Substitutions in a minibinder against a bacterial nucleotidyltransferase domain

The starting design is a helical minibinder of 67 residues that lays its first two helices against a bacterial nucleotidyltransferase domain-containing protein. All structures and binding effects here are model predictions, and experiments might show otherwise.

Target sequence: MKIHGATKTELNKILKRVIDAYQPEKIILFGSYAYGKPDSDSDLDLLIIKKTSDRFIDRWINIRQIVSDPKRSIPFDPIVLTPEEIEERLAMGDQFVEEIIKKGEVLYAA

Starting design: RKLSKRFRKAKFKLDMILEDIKENGAFAEERKQIEELIKDWEEYAKTKDDEEFLAFLKKFRKELKAQ

Folding the sequences together gives this model.
Amino acid sequence: MKIHGATKTELNKILKRVIDAYQPEKIILFGSYAYGKPDSDSDLDLLIIKKTSDRFIDRWINIRQIVSDPKRSIPFDPIVLTPEEIEERLAMGDQFVEEIIKKGEVLYAA
Amino acid sequence: RKLSKRFRKAKFKLDMILEDIKENGAFAEERKQIEELIKDWEEYAKTKDDEEFLAFLKKFRKELKAQ
């Protein structure tokens, strides 16, 4: 991971909030900050892996509430998938999920 | 053909959201949050002249209204 300055500070705040409040199994950094060339428009791209029966929409809304910060200057829009959804997408040959699993950086594992 | 990275992420999320809505519906507040997300992506796509992303977002809005 090559994240510096204010972006690193924001990432660390987000990680702490998510770990403390949501207790996921794993958090993976992907996209420009993990294996691309980030620019001023780049998101902090996190895949959060959580064992849950919650609907995808409810997981997304819950995480947005947990990490809500009106002072945050960097775009943040995470994806929350269950381990079963990861397996299903890999079995289907989903290139988006394959890229994250192959090239992403694990930031947290329970 | 290769989609932009932001378009690929948006497509993945919106496809998951739509499937969830088709099965379970969505409340007014959830629809409002989805609309705000789409608006942000539309502004991004316009700035980058990403016609395929804009076409996808237009199609998604129609499908969302049908739910």
């Amino acid at each position: 991971m090559k994240i510096h300055g204010a972006t690193k500070t924001e990432l660390n705040k987000i990680l702490k909030r998510v770990i403390d409040a949501y207790q996921p199994e794993k958090i993976i950094l992907f996209g420009s900050y993990a294996y691309g060339k980030p620019d001023s428009d780049s998101d902090l791209d996190l895949l959060i892996i959580k064992k849950t029966s919650d609907r995808f929409i409810d997981r997304w809304i819950n995480i947005r509430q947990i990490v809500s910060d009106p002072k945050r200057s960097i775009p943040f829009d995470p994806i929350v998938l269950t381990p079963e959804e990861i397996e299903e997408r890999l079995a289907m040959g989903d290139q988006f999920v394959e890229e994250i699993i192959k090239k992403g950086e694990v930031l947290y594992a329970a | 053909r290769k989609l932009s990275k932001r378009f690929r992420k948006a497509k993945f999320k919106l496809d998951m959201i739509l499937e969830d809505i088709k099965e379970n519906g969505a409340f007014a507040e959830e629809r409002k949050q989805i609309e705000e997300l789409i608006k942000d992506w539309e502004e991004y796509a316009k700035t980058k002249d990403d016609e395929e992303f804009l076409a996808f977002l237009k199609k998604f809005r129609k499908e969302l209204k049908a739910q």

On binder helix 1, R6 and K9 meet a cluster of target aspartates, F12 sits among target I79, L81, F96 and V97, and I17 and I21 cover a patch around target I57. Helix 2 runs past target W60 and I61. Each variant is compared with the parent sequence, the best design up to that point. Residues belong to the binder unless marked as the target's.

1. Problem: What does E30Q, on helix 2, do to the starting design? Solution: The variant comes out far ahead in the prediction and becomes the parent sequence. E30 rests against target I57 and I61, but holds its negative charge near target D58. Glutamine, similar in size but neutral, keeps the contact with target I57 and hydrogen bonds to that aspartate. M16 also reaches target L81. The gain probably comes from turning a repulsion into a hydrogen bond.

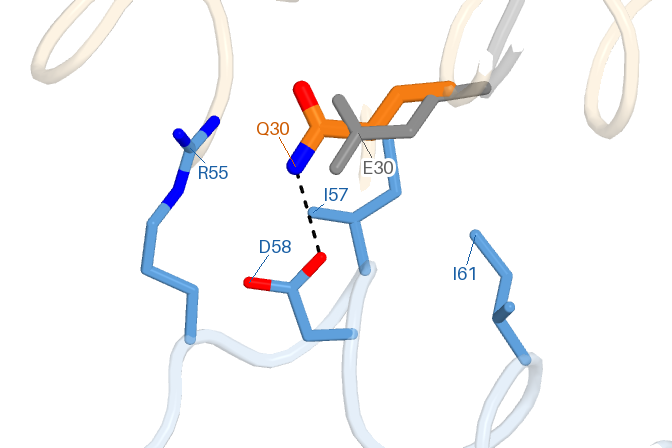
E30Q beside target R55, I57, D58 and I61, with the old side chain gray, the new one orange and target residues blue. The close-ups each come from a single predicted structure, whose polar contacts are dashed; the description keeps to bonds found in a majority of the models.

2. Problem: How does R6V on helix 1 fare together with L37F on helix 2? Solution: The pair is predicted to bind more weakly and is dropped. R6 forms a salt bridge with target D43 and a hydrogen bond to the backbone of target D41, whereas the short, nonpolar valine finds no lasting partner. F37 keeps leucine's contact with target W60 and adds target D77, while K9 loses its hydrogen bond to that aspartate's backbone. Removing arginine from an acidic site is a likely cause, though the substitutions are not tested separately.

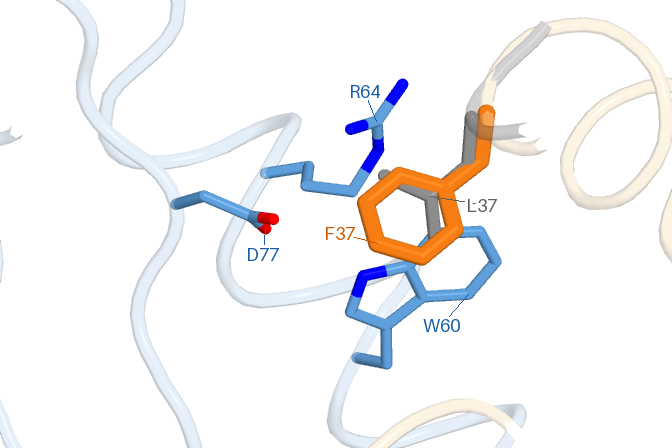
L37F with target W60, R64 and D77.

3. Problem: What follows from R8K on helix 1 with I34V on helix 2? Solution: Predicted binding is about the same, so the parent sequence stays. Lysine gives up the salt bridge from R8 to target E99 and only grazes target F96. At position 34, a faint touch on target W60 gives way to contact with target I57. Either the salt bridge matters little or the two changes offset each other.

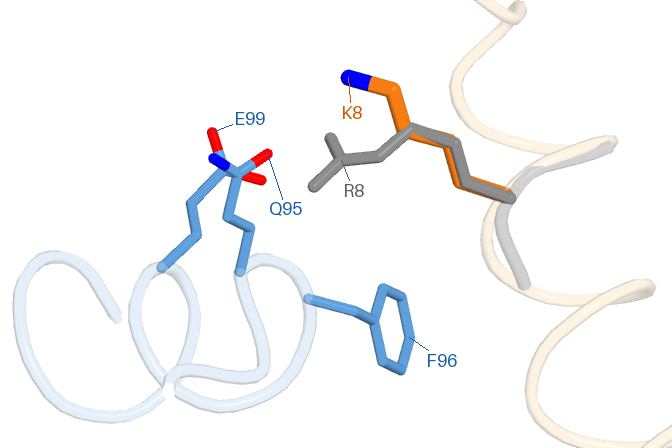
R8K with target Q95, F96 and E99.

4. Problem: What is the effect of I21N, late in helix 1? Solution: It is strongly disfavored by the calculation and is not kept. I21 lies against target I57, but asparagine makes no stable contact. The hydrogen bonds from D20 to the backbone of target I57 and from Q33 to target R64 also disappear, as does the contact of M16 with target L81. A polar amide seems to suit this hydrophobic spot poorly, and may unsettle the seating of both helices.

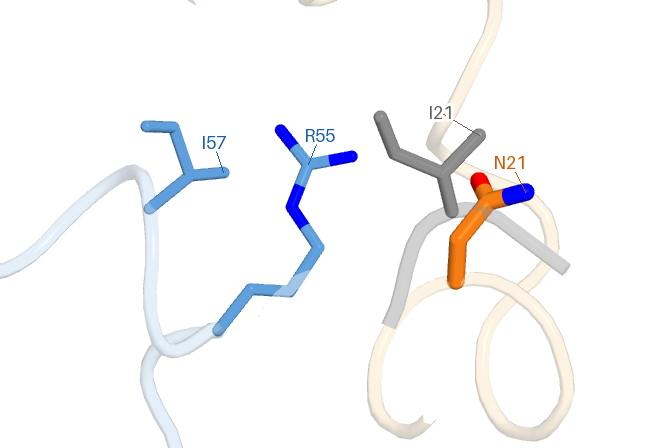
I21N with target R55 and I57.

5. Problem: How do M16L on helix 1 and W41E on helix 2 compare with the parent sequence? Solution: They come out about level in the prediction, and neither is retained. L16 still meets target F56 but no longer reaches target L81. W41 only brushes target D77, and glutamate puts a like charge beside it. R6 and K13 also lose hydrogen bonds to the target backbone. The contacts do not explain why these apparent losses are tolerated.

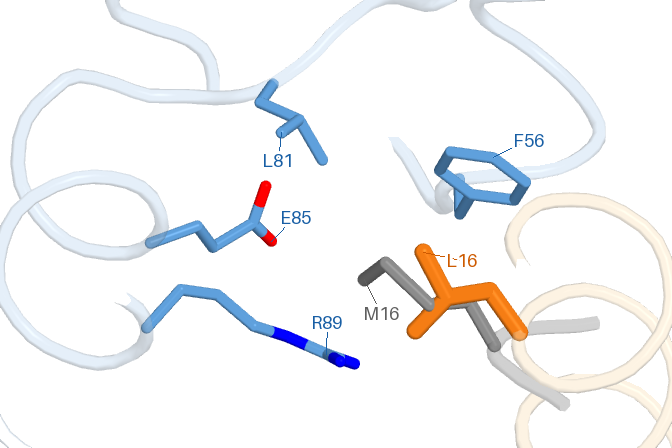
M16L with target F56, L81, E85 and R89.

6. Problem: What happens with K13L and I17L, a turn apart on helix 1? Solution: This variant is a better predicted binder and becomes the parent sequence, with Q30 carried along. K13 touches target W60, forms a salt bridge with target D77 and hydrogen bonds to the backbone of target P78. L13 gives up the polar links and lies against target F56 and W60. L17 keeps isoleucine's contacts with target F56 and I57 and adds target W60. Nonpolar cover for these aromatic rings plausibly outweighs the lost salt bridge, but neither leucine can be credited alone.

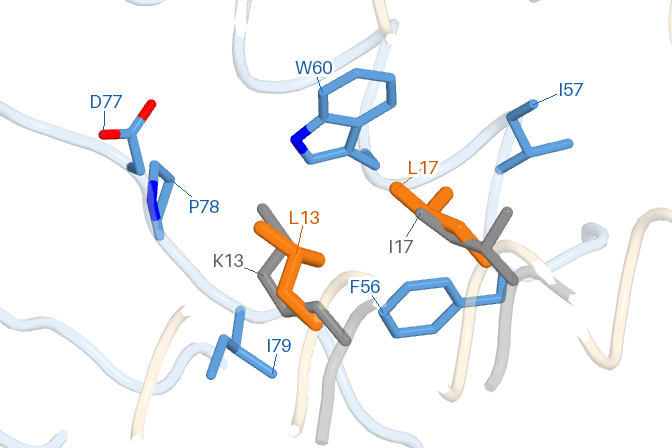
K13L and I17L with target F56, I57, W60, D77, P78 and I79.

7. Problem: What does E51P do in helix 3? Solution: Expected affinity hardly moves, and the parent sequence stands. Neither side chain has a lasting contact with the target. Proline often disrupts helices, but appears to be accommodated at this site away from the interface.

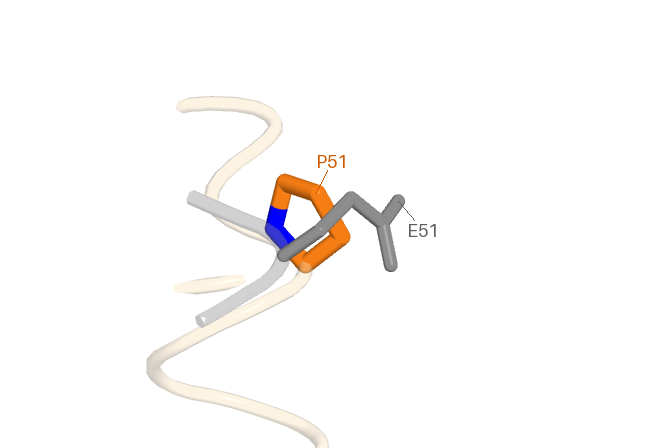
E51P, with no target residue near enough to draw.

8. Problem: How does K5M, early in helix 1, fare? Solution: The calculation shows no real preference, so K5 stays. Lysine skims target S32, G36 and K37, while methionine settles against target F30 and G31. R8 also gains contact with target F96. A flexible nonpolar chain is a reasonable partner for phenylalanine, yet the added packing seems to count for little.

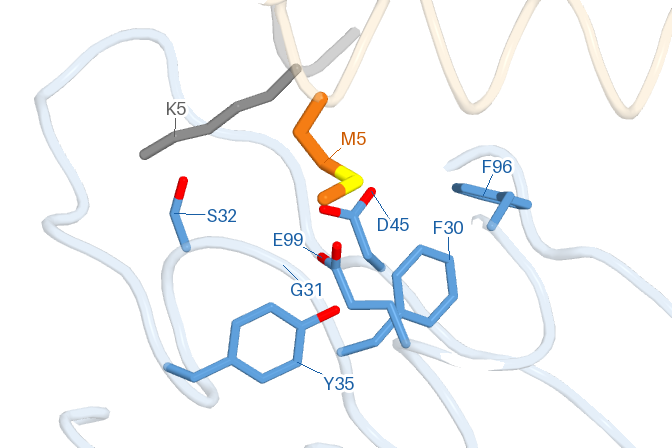
K5M with target F30, G31, S32 and F96 among its neighbors.

9. Problem: What comes of I34G with E36I, both on helix 2? Solution: Together they are expected to reduce affinity, and they are set aside. I34 rests on target W60 in this parent sequence, whereas glycine makes only a glancing contact with target I57. Position 36 stays at the fringe of target R64 with either residue. R6 gains a salt bridge to target D41, but K9 loses target F30 and F96, and L13 loses target F56. Glycine removes a side chain and tends to loosen helices, which may shift the pose, although E36I could contribute too.

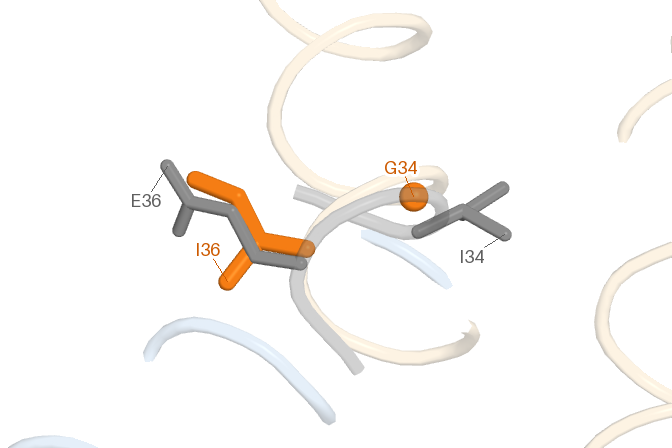
I34G and E36I, with the old binder laid onto the new pose and no target residue near enough to draw.

10. Problem: What is the effect of I38L on helix 2? Solution: The variant is predicted to bind about as tightly as the parent sequence, which is kept. Neither isomer engages the target steadily, and the swap preserves size and hydrophobicity. K9 slips away from target F30 and K48 fits less closely against target D41, apparently at little cost.

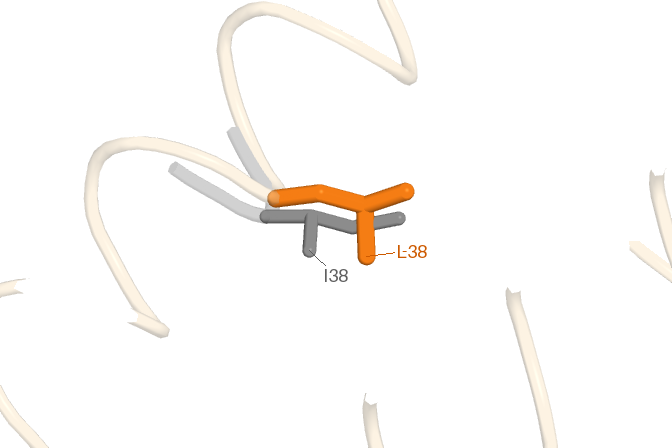
I38L, with no target residue in drawing range.

11. Problem: What if K5M is combined with Q33H on helix 2? Solution: The prediction is essentially unchanged, and neither substitution is adopted. M5 again meets target F30 and G31. Histidine reproduces what Q33 does, lying against target W60 and I61 and hydrogen bonding to target R64. Its polar ring seems an adequate stand-in for the amide.

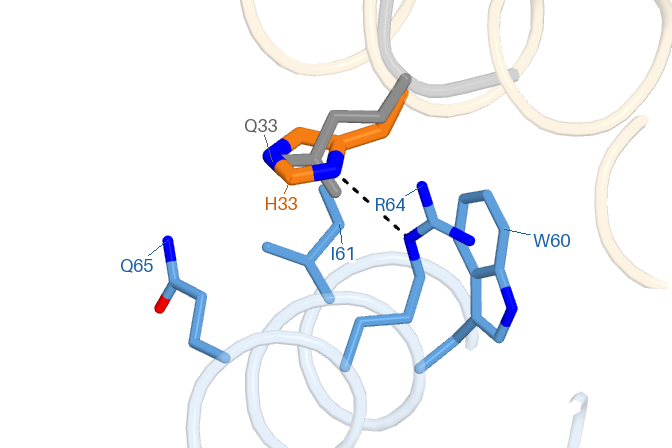
Q33H with target W60, I61, R64 and Q65.

12. Problem: How does K5M fare alongside R1P, in the N-terminal loop? Solution: The pair is neither favored nor disfavored by the calculation, so the parent sequence remains. Position 1 has no settled contact as arginine or proline. M5 once more trades lysine's light touches for target F30 and G31, again without a clear benefit.

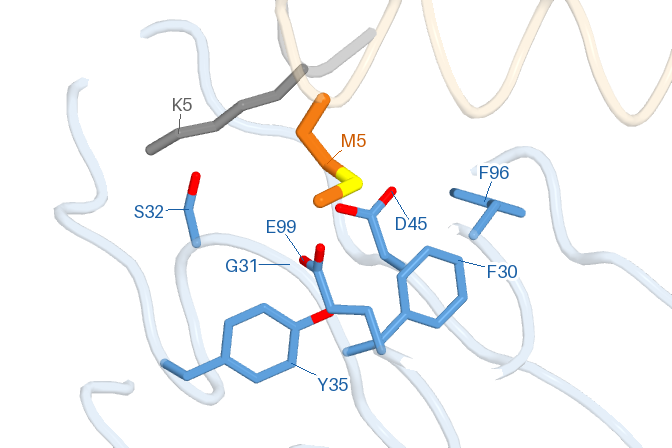
K5M near target residues including F30, G31, S32 and F96.

13. Problem: What do K32A and E43A do on helix 2? Solution: Predicted affinity stays about where it was, and both original residues are retained. Neither position holds on to the target before or after. Alanine suits a helix, and these opposite charges appear dispensable when removed together.

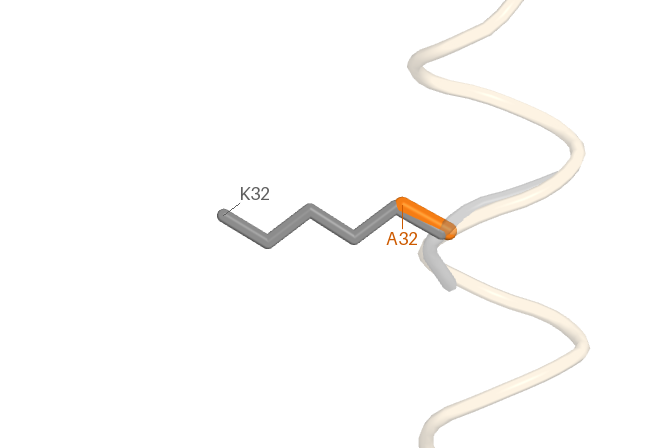
K32A, with no target residue close enough to show.

14. Problem: What does Q33H do by itself? Solution: It roughly ties with the parent sequence in the prediction and is not carried forward. H33 keeps the contacts with target W60 and I61, but here lacks the hydrogen bond to target R64. This suggests that the bond adds little.

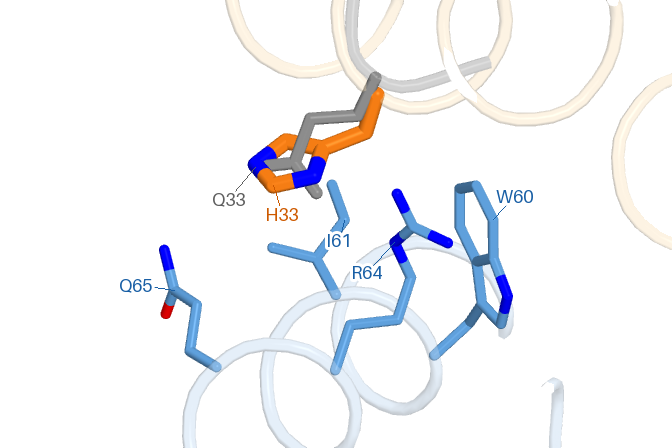
Q33H beside target W60, I61, R64 and Q65.

15. Problem: What results from pairing K32A with Q33H? Solution: The variant is a comparable predicted binder, leaving the parent sequence in place. Position 32 remains off the interface, and H33 again sits against target W60 and I61 without bonding to target R64. Both substitutions behave as they do in earlier variants.

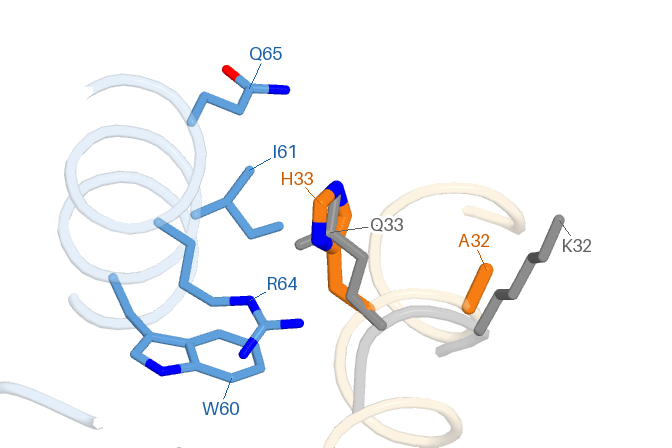
Q33H and K32A with target W60, I61, R64 and Q65.

16. Problem: How do K5Q on helix 1 and K48F on helix 2 fare? Solution: No appreciable change in affinity is expected, and neither is kept. Q5 only brushes target G31. F48 stays against target D41 but cannot form lysine's salt bridge, while R8 gains contact with target F96. That salt bridge appears nonessential, unless the other changes compensate for it.

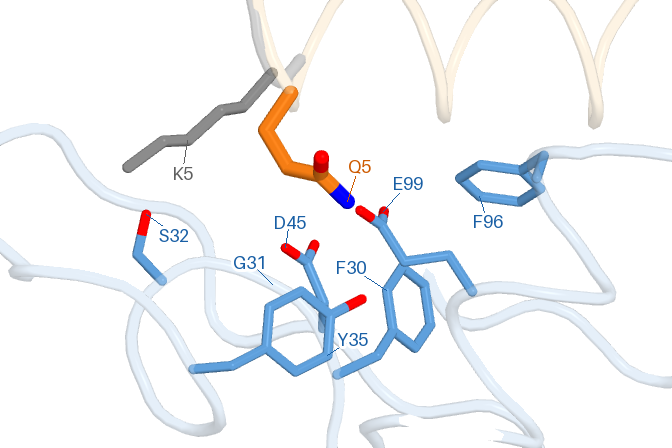
K5Q near target residues including F30, G31, S32 and F96.

The best design overall is variant 6, which carries K13L, I17L and E30Q. It is predicted to bind far more tightly than the starting design, and its interface is modelled with confidence.

Final design: RKLSKRFRKAKFLLDMLLEDIKENGAFAEQRKQIEELIKDWEEYAKTKDDEEFLAFLKKFRKELKAQ

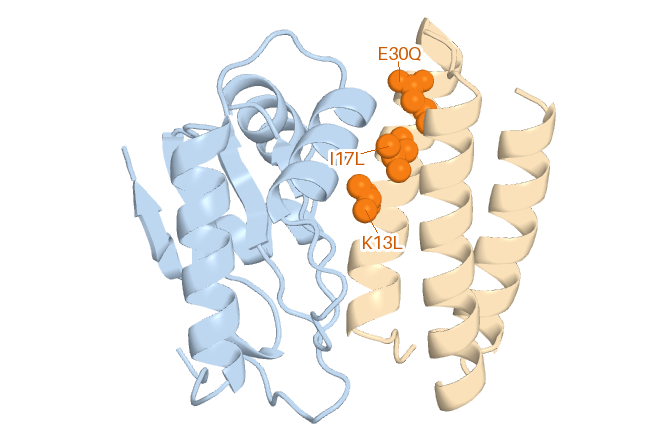
The final complex, with the target pale blue, the binder pale orange and the side chains changed by K13L, I17L and E30Q as orange spheres.

The predictions favor a binder that covers target F56, I57 and W60 with nonpolar side chains, here L13, M16, L17, I21, I34 and L37. Beside target D58, they strongly prefer a neutral hydrogen bonding residue at position 30 to an acid. The acidic patch of target D41, D43 and D45 is met by the long, positive side chains of R6 and K9. F12 fills the hydrophobic site around target I79 and F96, and D20 pairs with target R55 and bonds to the backbone of target I57. K9, F12 and D20 are never varied, so their importance is inferred from contacts alone.

Positions 1, 5, 8, 16, 32, 33, 38, 41, 43, 48 and 51 accept the substitutions tried, with no clear predicted gain. Above all, the calculations argue against a negative charge at position 30 and a polar residue such as asparagine at 21. Less certainly, since the evidence comes from paired substitutions, they favor keeping arginine at 6 and avoiding glycine at 34.